# Nanobody mutations against a Knr4/Smi1-like protein

An aspartate on a strand marked this binding site, with a phenylalanine-bearing loop beside it and helical residues completing the surface. The target was a Knr4/Smi1-like domain-containing protein from Bacillota, possibly a single domain of it. All structures and binding outcomes here were computer predictions, not measurements.

Target sequence: MYQQNQSIIYPLPTDTLLQEREVAWRVKLPDDYKGFIKKENGVIPSKRYFHFEHNEKVIDRFLSILAISGEKTEEDYDIGVVSTQLEGRIVFDEDNVGMQLIPIAALFGGDFVCLNYVKETENPSICIWYHEESYELEPAIEFLANNFTEFLAMLQD

Starting nanobody: QVKLQESGGGLVQPGGSLRLSCASSVPVSSFDQVGWYRQAPGKQRELVAGINSGGSTYYADSVKGRFTISRDDAKNTVFLQMNSLTTEDTAVYYCNALRFGSGRIDDYWGQGTQVTVSS

Modelled complex:
């Protein structure tokens, strides 16, 4: 269970902060993801392994949403900070005014799990983003799950 | 300039132990992830063990219970203790570090150290 995990990054995002991020990113965050991040911001989950295409993948931690952070380690796992670090390698179309890929979990090895808004801005799928194969304006992704709840159901001890 | 240097590889009999070291030219605490990878001839490189900045560890199923990754910030070194070695553990072992740096994810690799398990 993710509650009471000491890896959770405080303060927890408020509804107001999440709405501000939705406006800035030009997307709607799914209700299941919002429910999760308001309780387990930036958590290192106890169930963190999943299998994909005959390989085992391991979550390092979920990324956080912070308004202002004075802690360097917490800033390193903020979605906004990570998105800036990835820059054009998470962008398919530089003329798009909103986010197309929003990283939400770091994997060991440098890949990320992302909300995928390429097809629509309200009901994203979940994909894996590959850092070694991604180039400017050419993100390398693969489908992982239809929604956040389905992705969480894939996680194992 | 970040440099990673592995040491501690060698020849060992099945059931034996080795301890690999990865010395860093910069503070190990500055990395977001450090991992040990291995590559056997003709095979793809695989993640064997990892440790993040918060101290959380990962182990591949094939080594769980036999290998232990640890970090010594005072020595700027990451270790891989390998016990109960088998011939399937024979590979070149690489140290890898990731830093979420300014405007990019920086990926650093050592040169590798050979581990050979043979009777």
């Amino acid at each position: 269970m993710y509650q009471q995990n000491q890896s959770i990054i405080y303060p927890l995002p408020t509804d107001t902060l999440l709405q501000e991020r939705e406006v800035a990113w030009r997307v709607k965050l799914p209700d299941d993801y919002k429910g999760f991040i308001k309780k387990e911001n930036g958590v290192i989950p106890s169930k963190r392994y999943f299998h994909f295409e005959h390989n085992e993948k391991v979550i390092d931690r979920f990324l956080s949403i912070l308004a202002i952070s004075g802690e360097k380690t917490e800033e390193d796992y903020d979605i906004g900070v990570v998105s800036t670090q990835l820059e054009g390698r998470i962008v398919f179309d530089e003329d798009n005014v909103g986010m197309q890929l929003i990283p939400i979990a770091a994997l060991f090895g440098g890949d990320f799990v992302c909300l995928n808004y390429v097809k629509e801005t309200e009901n994203p799928s979940i994909c894996i983003w590959y850092h070694e194969e991604s180039y400017e304006l050419e993100p390398a992704i693969e489908f992982l799950a239809n929604n956040f709840t389905e992705f969480l159901a894939m996680l194992q001890d | 300039q970040v440099k990673l240097q592995e040491s501690g590889g060698g020849l060992v009999q099945p059931g034996g132990s080795l301890r690999l070291s990865c010395a860093s030219s910069v503070p190990v605490s500055s990395f977001d992830q450090v991992g040990w990878y291995r590559q056997a001839p003709g095979k793809q490189r695989e993640l064997v063990a990892g440790i993040n900045s918060g101290g959380s560890t990962y182990y591949a199923d094939s080594v769980k219970g036999r290998f232990t990754i640890s970090r010594d910030d005072a020595k700027n070194t990451v270790f891989l203790q390998m016990n109960s070695l088998t011939t399937e553990d024979t590979a070149v072992y690489y140290c890898n570090a990731l830093r979420f740096g300014s405007g990019r994810i920086d990926d650093y690799w050592g040169q590798g150290t050979q581990v050979t398990v043979s009777s």

Residues were numbered sequentially along each chain, not by an antibody scheme. At the start, binder Gln33 and Asn52 hydrogen-bonded to that aspartate, target Asp60, and lay against target Phe108, while CDR3 reached target Gln85, Leu86 and Phe112. Each variant was made from, and compared with, the best design so far, called the template.

## Asn52 to Arg

With Asn52 to Arg in CDR2, predicted binding was lower. The asparagine had hydrogen-bonded to target Asp60 and rested against target Phe108. Arginine can pair with an aspartate, but this variant could not be placed reliably, which suggested too little room for the longer side chain.

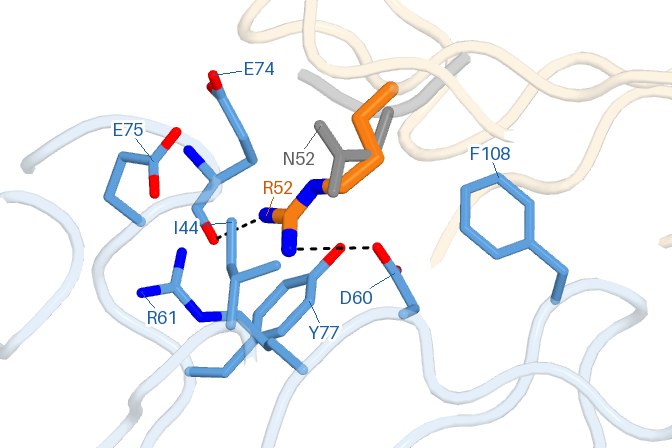
Asn52 to Arg near target Asp60 and Phe108, with the old side chain gray, the new one orange and target residues blue. Only one of the repeated predictions is pictured each time, with dashes for its possible hydrogen bonds; only those that persist from model to model count as bonds in the text.

## Asp32 to Asn

Between the template and the CDR1 variant Asp32 to Asn, the variant was by far the better predicted binder. The aspartate had sat close to another negative charge, target Asp76. Asparagine instead hydrogen-bonded to that residue and met target Tyr77 through packing and a backbone hydrogen bond.

Elsewhere, binder Phe100 settled against target Asp76 and binder Leu47 against target Val58, while CDR2 gave up some packing on target Phe108. Replacing a repelling charge with a similarly sized hydrogen-bond donor probably drove the gain. This variant became the template.

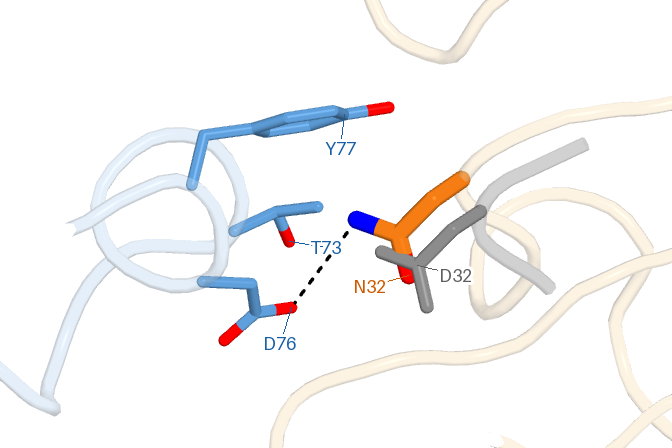
Asp32 to Asn beside target Thr73, Asp76 and Tyr77.

## Gly50 to Arg and Phe100 to Ile

Computationally, the binder carrying Gly50 to Arg and Phe100 to Ile bound much less favorably than the template. In CDR2, Gly50 had only grazed target Phe108, whereas Phe100 in CDR3 had lain against target Asp76, Tyr77 and Ala106. No dependable complex emerged. Crowding by arginine, loss of the aromatic ring, or both could have been responsible.

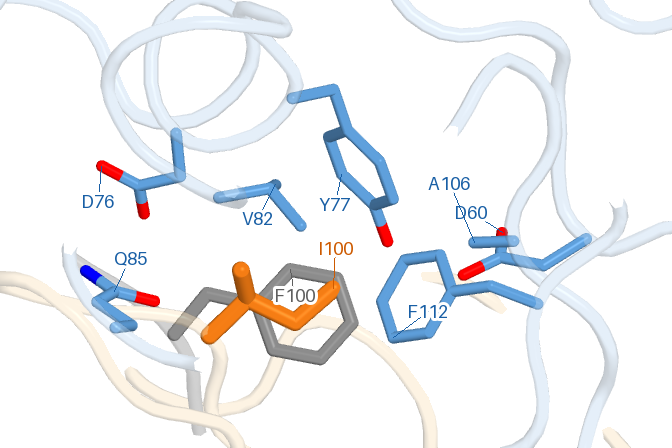
Phe100 to Ile, laid onto the template's pose, near target Asp76, Tyr77, Ala106 and Phe112.

## Ser102 to Arg

For Ser102 to Arg in CDR3, modelled binding dropped. Both side chains only brushed target Gln85, so the new charge found no partner. Binder Asn32 lost its backbone hydrogen bond to target Tyr77, but nothing at the mutated position explained the decline.

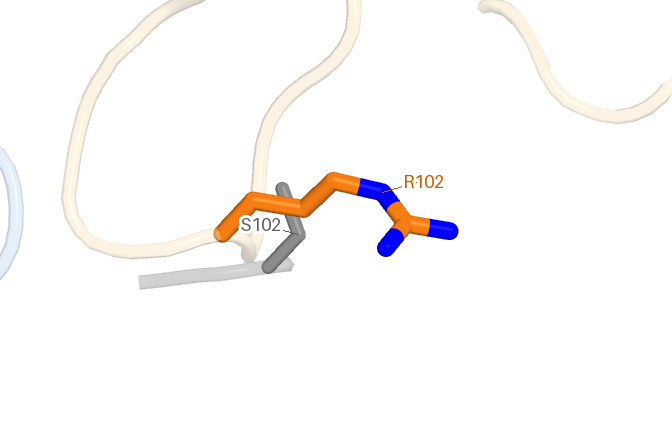
Ser102 to Arg, with no target residue near enough to be drawn.

## Gln33 to Tyr and Leu98 to Phe

Set against the variant with Gln33 to Tyr and Leu98 to Phe, the template was predicted to bind far better. Gln33 in CDR1 had hydrogen-bonded to target Asp60 and to the backbone of target Leu107 and Gly109, and Leu98 in CDR3 had rested on that glycine. The variant had no reliable placement. Two aromatic rings may have overfilled the space by this loop, though their effects could not be separated.

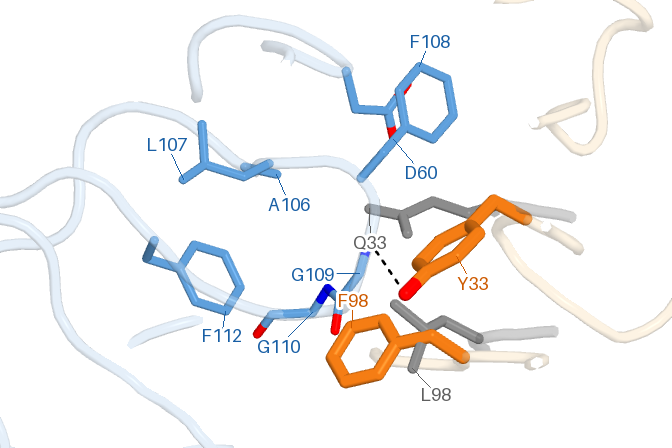
Gln33 to Tyr and Leu98 to Phe near target Asp60, Phe108 and Gly109.

## Phe100 to Gln

In the calculations, the binder with Phe100 to Gln compared very unfavorably with the template. Glutamine made a hydrogen bond to target Gln85 but gave up the ring's packing on target Asp76, Tyr77 and Ala106. Binder Asn32 also lost its hold on target Tyr77. A flexible polar side chain was apparently a poor substitute for a broad hydrophobic face.

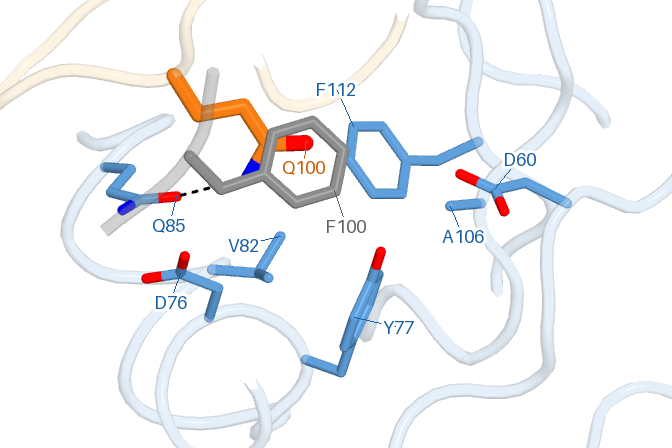
Phe100 to Gln among target Asp76, Tyr77, Gln85 and Ala106.

## Ser56 to Gly and Gly103 to Val

With Ser56 to Gly and Gly103 to Val together, expected binding was weaker. Removing the CDR2 serine side chain cost a hydrogen bond to target Arg48 and packing on target Ile44. The CDR3 valine only skimmed target Thr84 and Gln85. The lost serine contacts were a plausible cause, but the valine may have contributed.

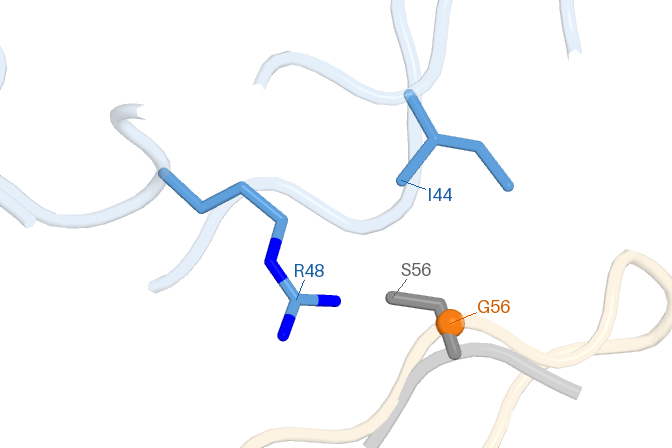
Ser56 to Gly beside target Ile44 and Arg48.

## Ser53 to Phe

Of the template and the CDR2 variant Ser53 to Phe, the template was the better modelled binder. Serine had hardly reached target Thr73 and Tyr77, and the new ring did pack against the threonine. However, hydrogen bonds from binder Asn32 to target Asp76 and from binder Gly101 to target Gln85 disappeared, perhaps outweighing the added packing.

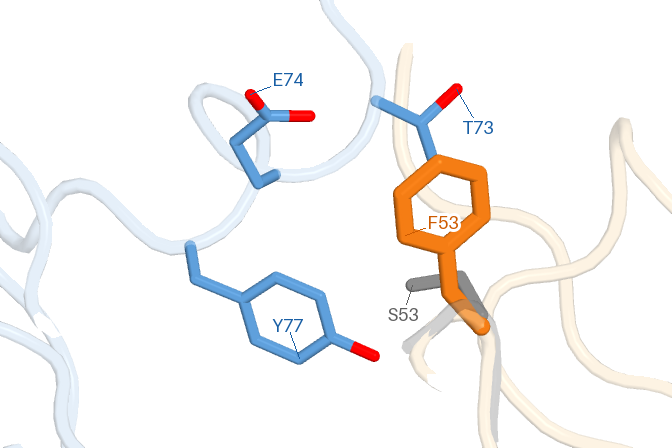
Ser53 to Phe near target Thr73, Glu74 and Tyr77.

## Ser53 to Arg and Gly103 to Thr

The binder carrying Ser53 to Arg and Gly103 to Thr was computed to bind less well than the template. Arginine formed a salt bridge with target Asp76, while threonine made only glancing contact around target Gln85. Binder Asn32 again lost its hydrogen bond to target Asp76, hinting that large residues at binder position 53 disturbed it. The threonine's share remained unknown.

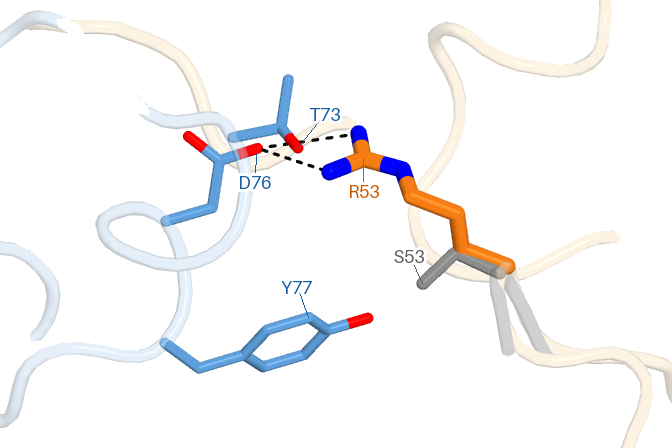
Ser53 to Arg near target Thr73, Asp76 and Tyr77.

## Gln33 to His

For Gln33 to His, predicted binding was far lower, and no trustworthy arrangement of the complex was found. Histidine can form hydrogen bonds, but its rigid ring may not have fitted where glutamine had linked target Asp60 to the backbone around target Phe108.

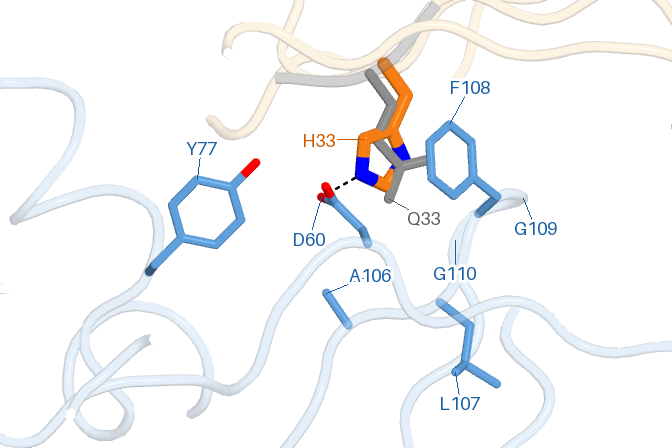
Gln33 to His near target Asp60, Leu107, Phe108 and Gly109.

## Gly101 to Leu

Between the template and the CDR3 variant Gly101 to Leu, the prediction favored the template. The glycine backbone had hydrogen-bonded to target Gln85, which leucine merely grazed. Binder Tyr58 also lost its hydrogen bond to target Glu56. Glycine permits backbone shapes that other residues resist, and the loop may have needed one here.

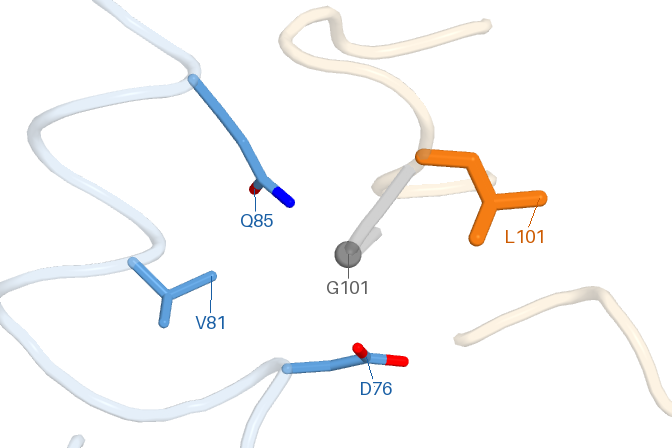
Gly101 to Leu near target Asp76, Val81 and Gln85.

## Asn52 to Lys

As modelled, the binder with Asn52 to Lys bound far less favorably than the template. Asparagine had hydrogen-bonded to both the side chain and the backbone of target Asp60. Like arginine, lysine left the binder without a reliable placement, suggesting that size and hydrogen-bond geometry mattered more here than opposite charge.

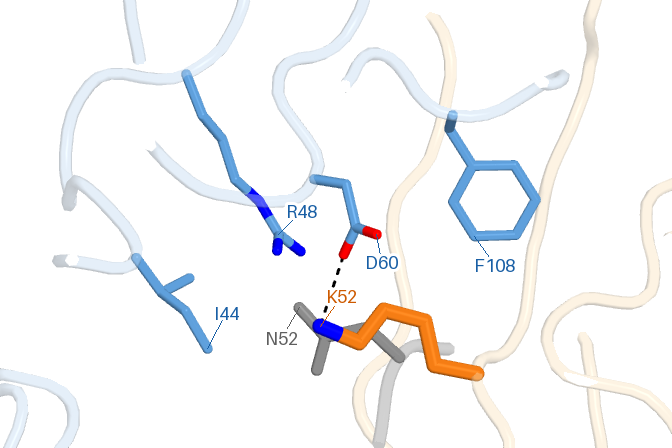
Asn52 to Lys near target Arg48, Asp60 and Phe108.

## Gln33 to Asn and Thr57 to Asp

With Gln33 to Asn and Thr57 to Asp, predicted binding was higher. The shorter amide kept its hydrogen bond to target Asp60 and its packing on target Asp60 and Phe108, but no longer bonded to the target loop's backbone. In CDR2, Asp57 retained threonine's backbone hydrogen bond to target Arg48. Binder Leu98 shifted from target Gly109 to Gly110, and binder Phe100 gained contact with target Phe112.

A closer fit or a negative charge near the target arginine might have helped, but neither mutation was tested alone. Both entered the template.

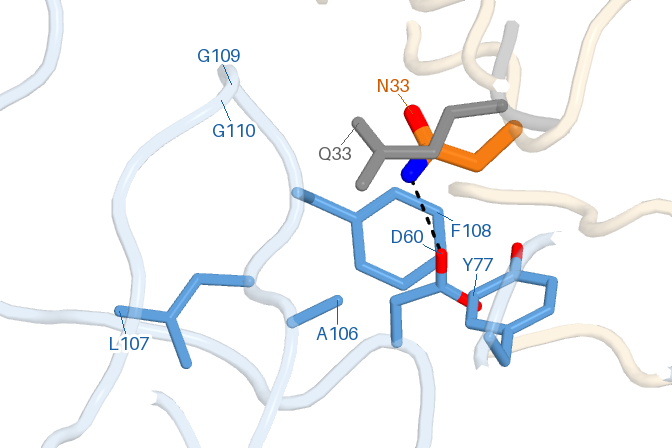
Gln33 to Asn near target Asp60, Phe108, Gly109 and Gly110.

## Gly103 to Asn

Of the template and the Gly103 to Asn variant, the stronger expected binder was the template. Both residues only skirted target Gln85 and Glu87, and the contacts did not explain the difference.

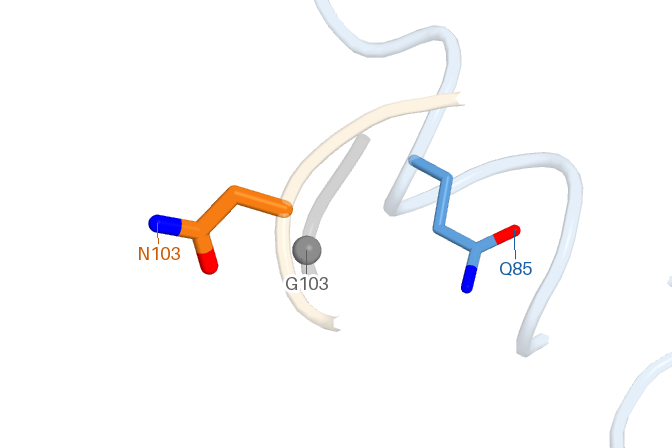
Gly103 to Asn beside target Gln85.

## Phe100 to Tyr

Computationally, the Phe100 to Tyr variant bound less favorably than the template. The ring stayed against target Tyr77 and Phe112 but left target Asp76, and binder Ile105 lost its packing on target Gln85. The added hydroxyl gained no hydrogen bond to the target and may have been awkward to bury.

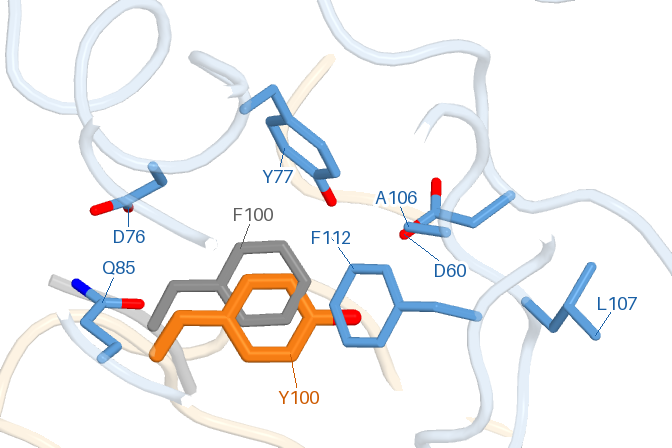
Phe100 to Tyr among target Asp76, Tyr77 and Phe112.

## Asp107 to Asn

For Asp107 to Asn in CDR3, computed binding rose. The aspartate had lain near the like-charged target Glu132. Asparagine hydrogen-bonded to that glutamate and to the backbone of target Gly109, and rested against target His131. In the framework, binder Tyr37 engaged target Phe108, although binder Glu46 came near the like charge of target Glu56. As at binder position 32, an amide seemed to turn repulsion into hydrogen bonding. The mutation was kept.

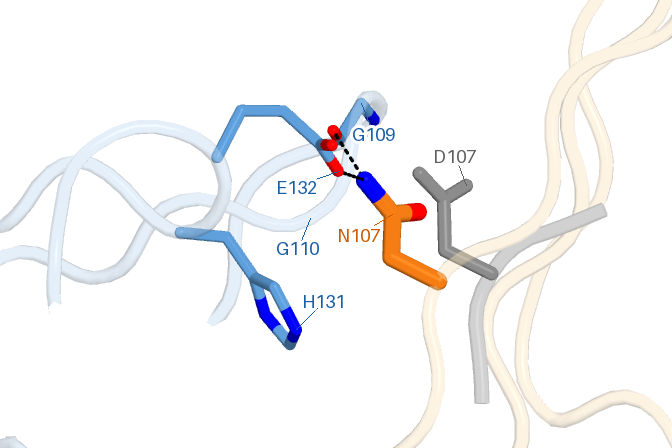
Asp107 to Asn near target Gly109, His131 and Glu132.

## Asn33 to Ser and Gly101 to Ala

Against the variant with Asn33 to Ser and Gly101 to Ala, the template was the better predicted binder. Serine still touched target Phe108 but no longer reached target Asp60, and alanine lost glycine's backbone hydrogen bond to target Gln85. Either loss could have accounted for the decline.

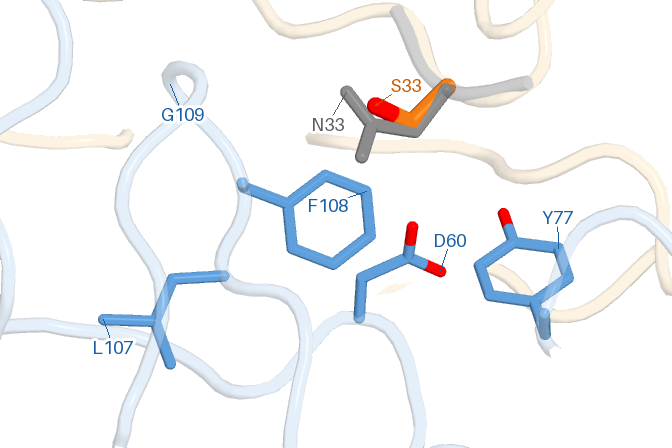
Asn33 to Ser near target Asp60 and Phe108.

## Asp32 to Asn, Gln33 to Asn, Thr57 to Asp and Asp107 to Asn

The best design overall carried these four mutations. It was predicted to bind far better than the starting nanobody, and its interface was modelled with confidence.

Final nanobody: QVKLQESGGGLVQPGGSLRLSCASSVPVSSFNNVGWYRQAPGKQRELVAGINSGGSDYYADSVKGRFTISRDDAKNTVFLQMNSLTTEDTAVYYCNALRFGSGRIDNYWGQGTQVTVSS

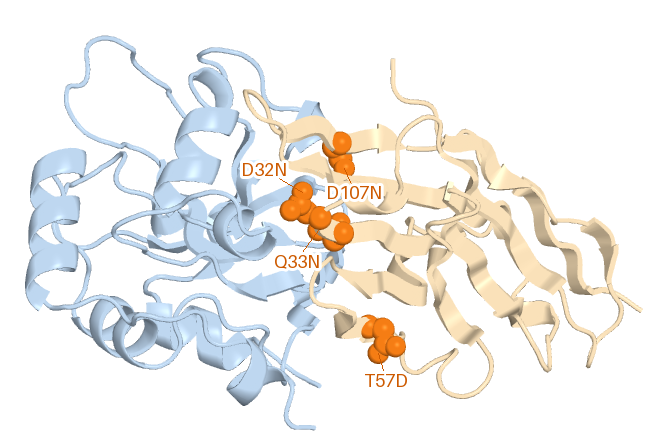
The final complex, with the target pale blue, the binder pale orange and the side chains that differ from the start as orange spheres.

The predictions favored short, neutral amides facing the target's acids: binder Asn32 at target Asp76, binder Asn33 and Asn52 at target Asp60, and binder Asn107 at target Glu132. For packing, they preferred phenylalanine at binder position 100, against target Tyr77 and Phe112. Binder Ile105, Tyr37 and Leu47 added hydrophobic contact but were never varied. Glycine was favored at binder positions 101 and 103 and, less certainly, serine at 56 beside target Arg48.

The same predictions argued against aspartate at binder positions 32 and 107, long positive side chains at 52, rings at 33, bulk at 53 and polar groups at 100. Despite the acids in this site, no variant that added arginine or lysine improved predicted binding.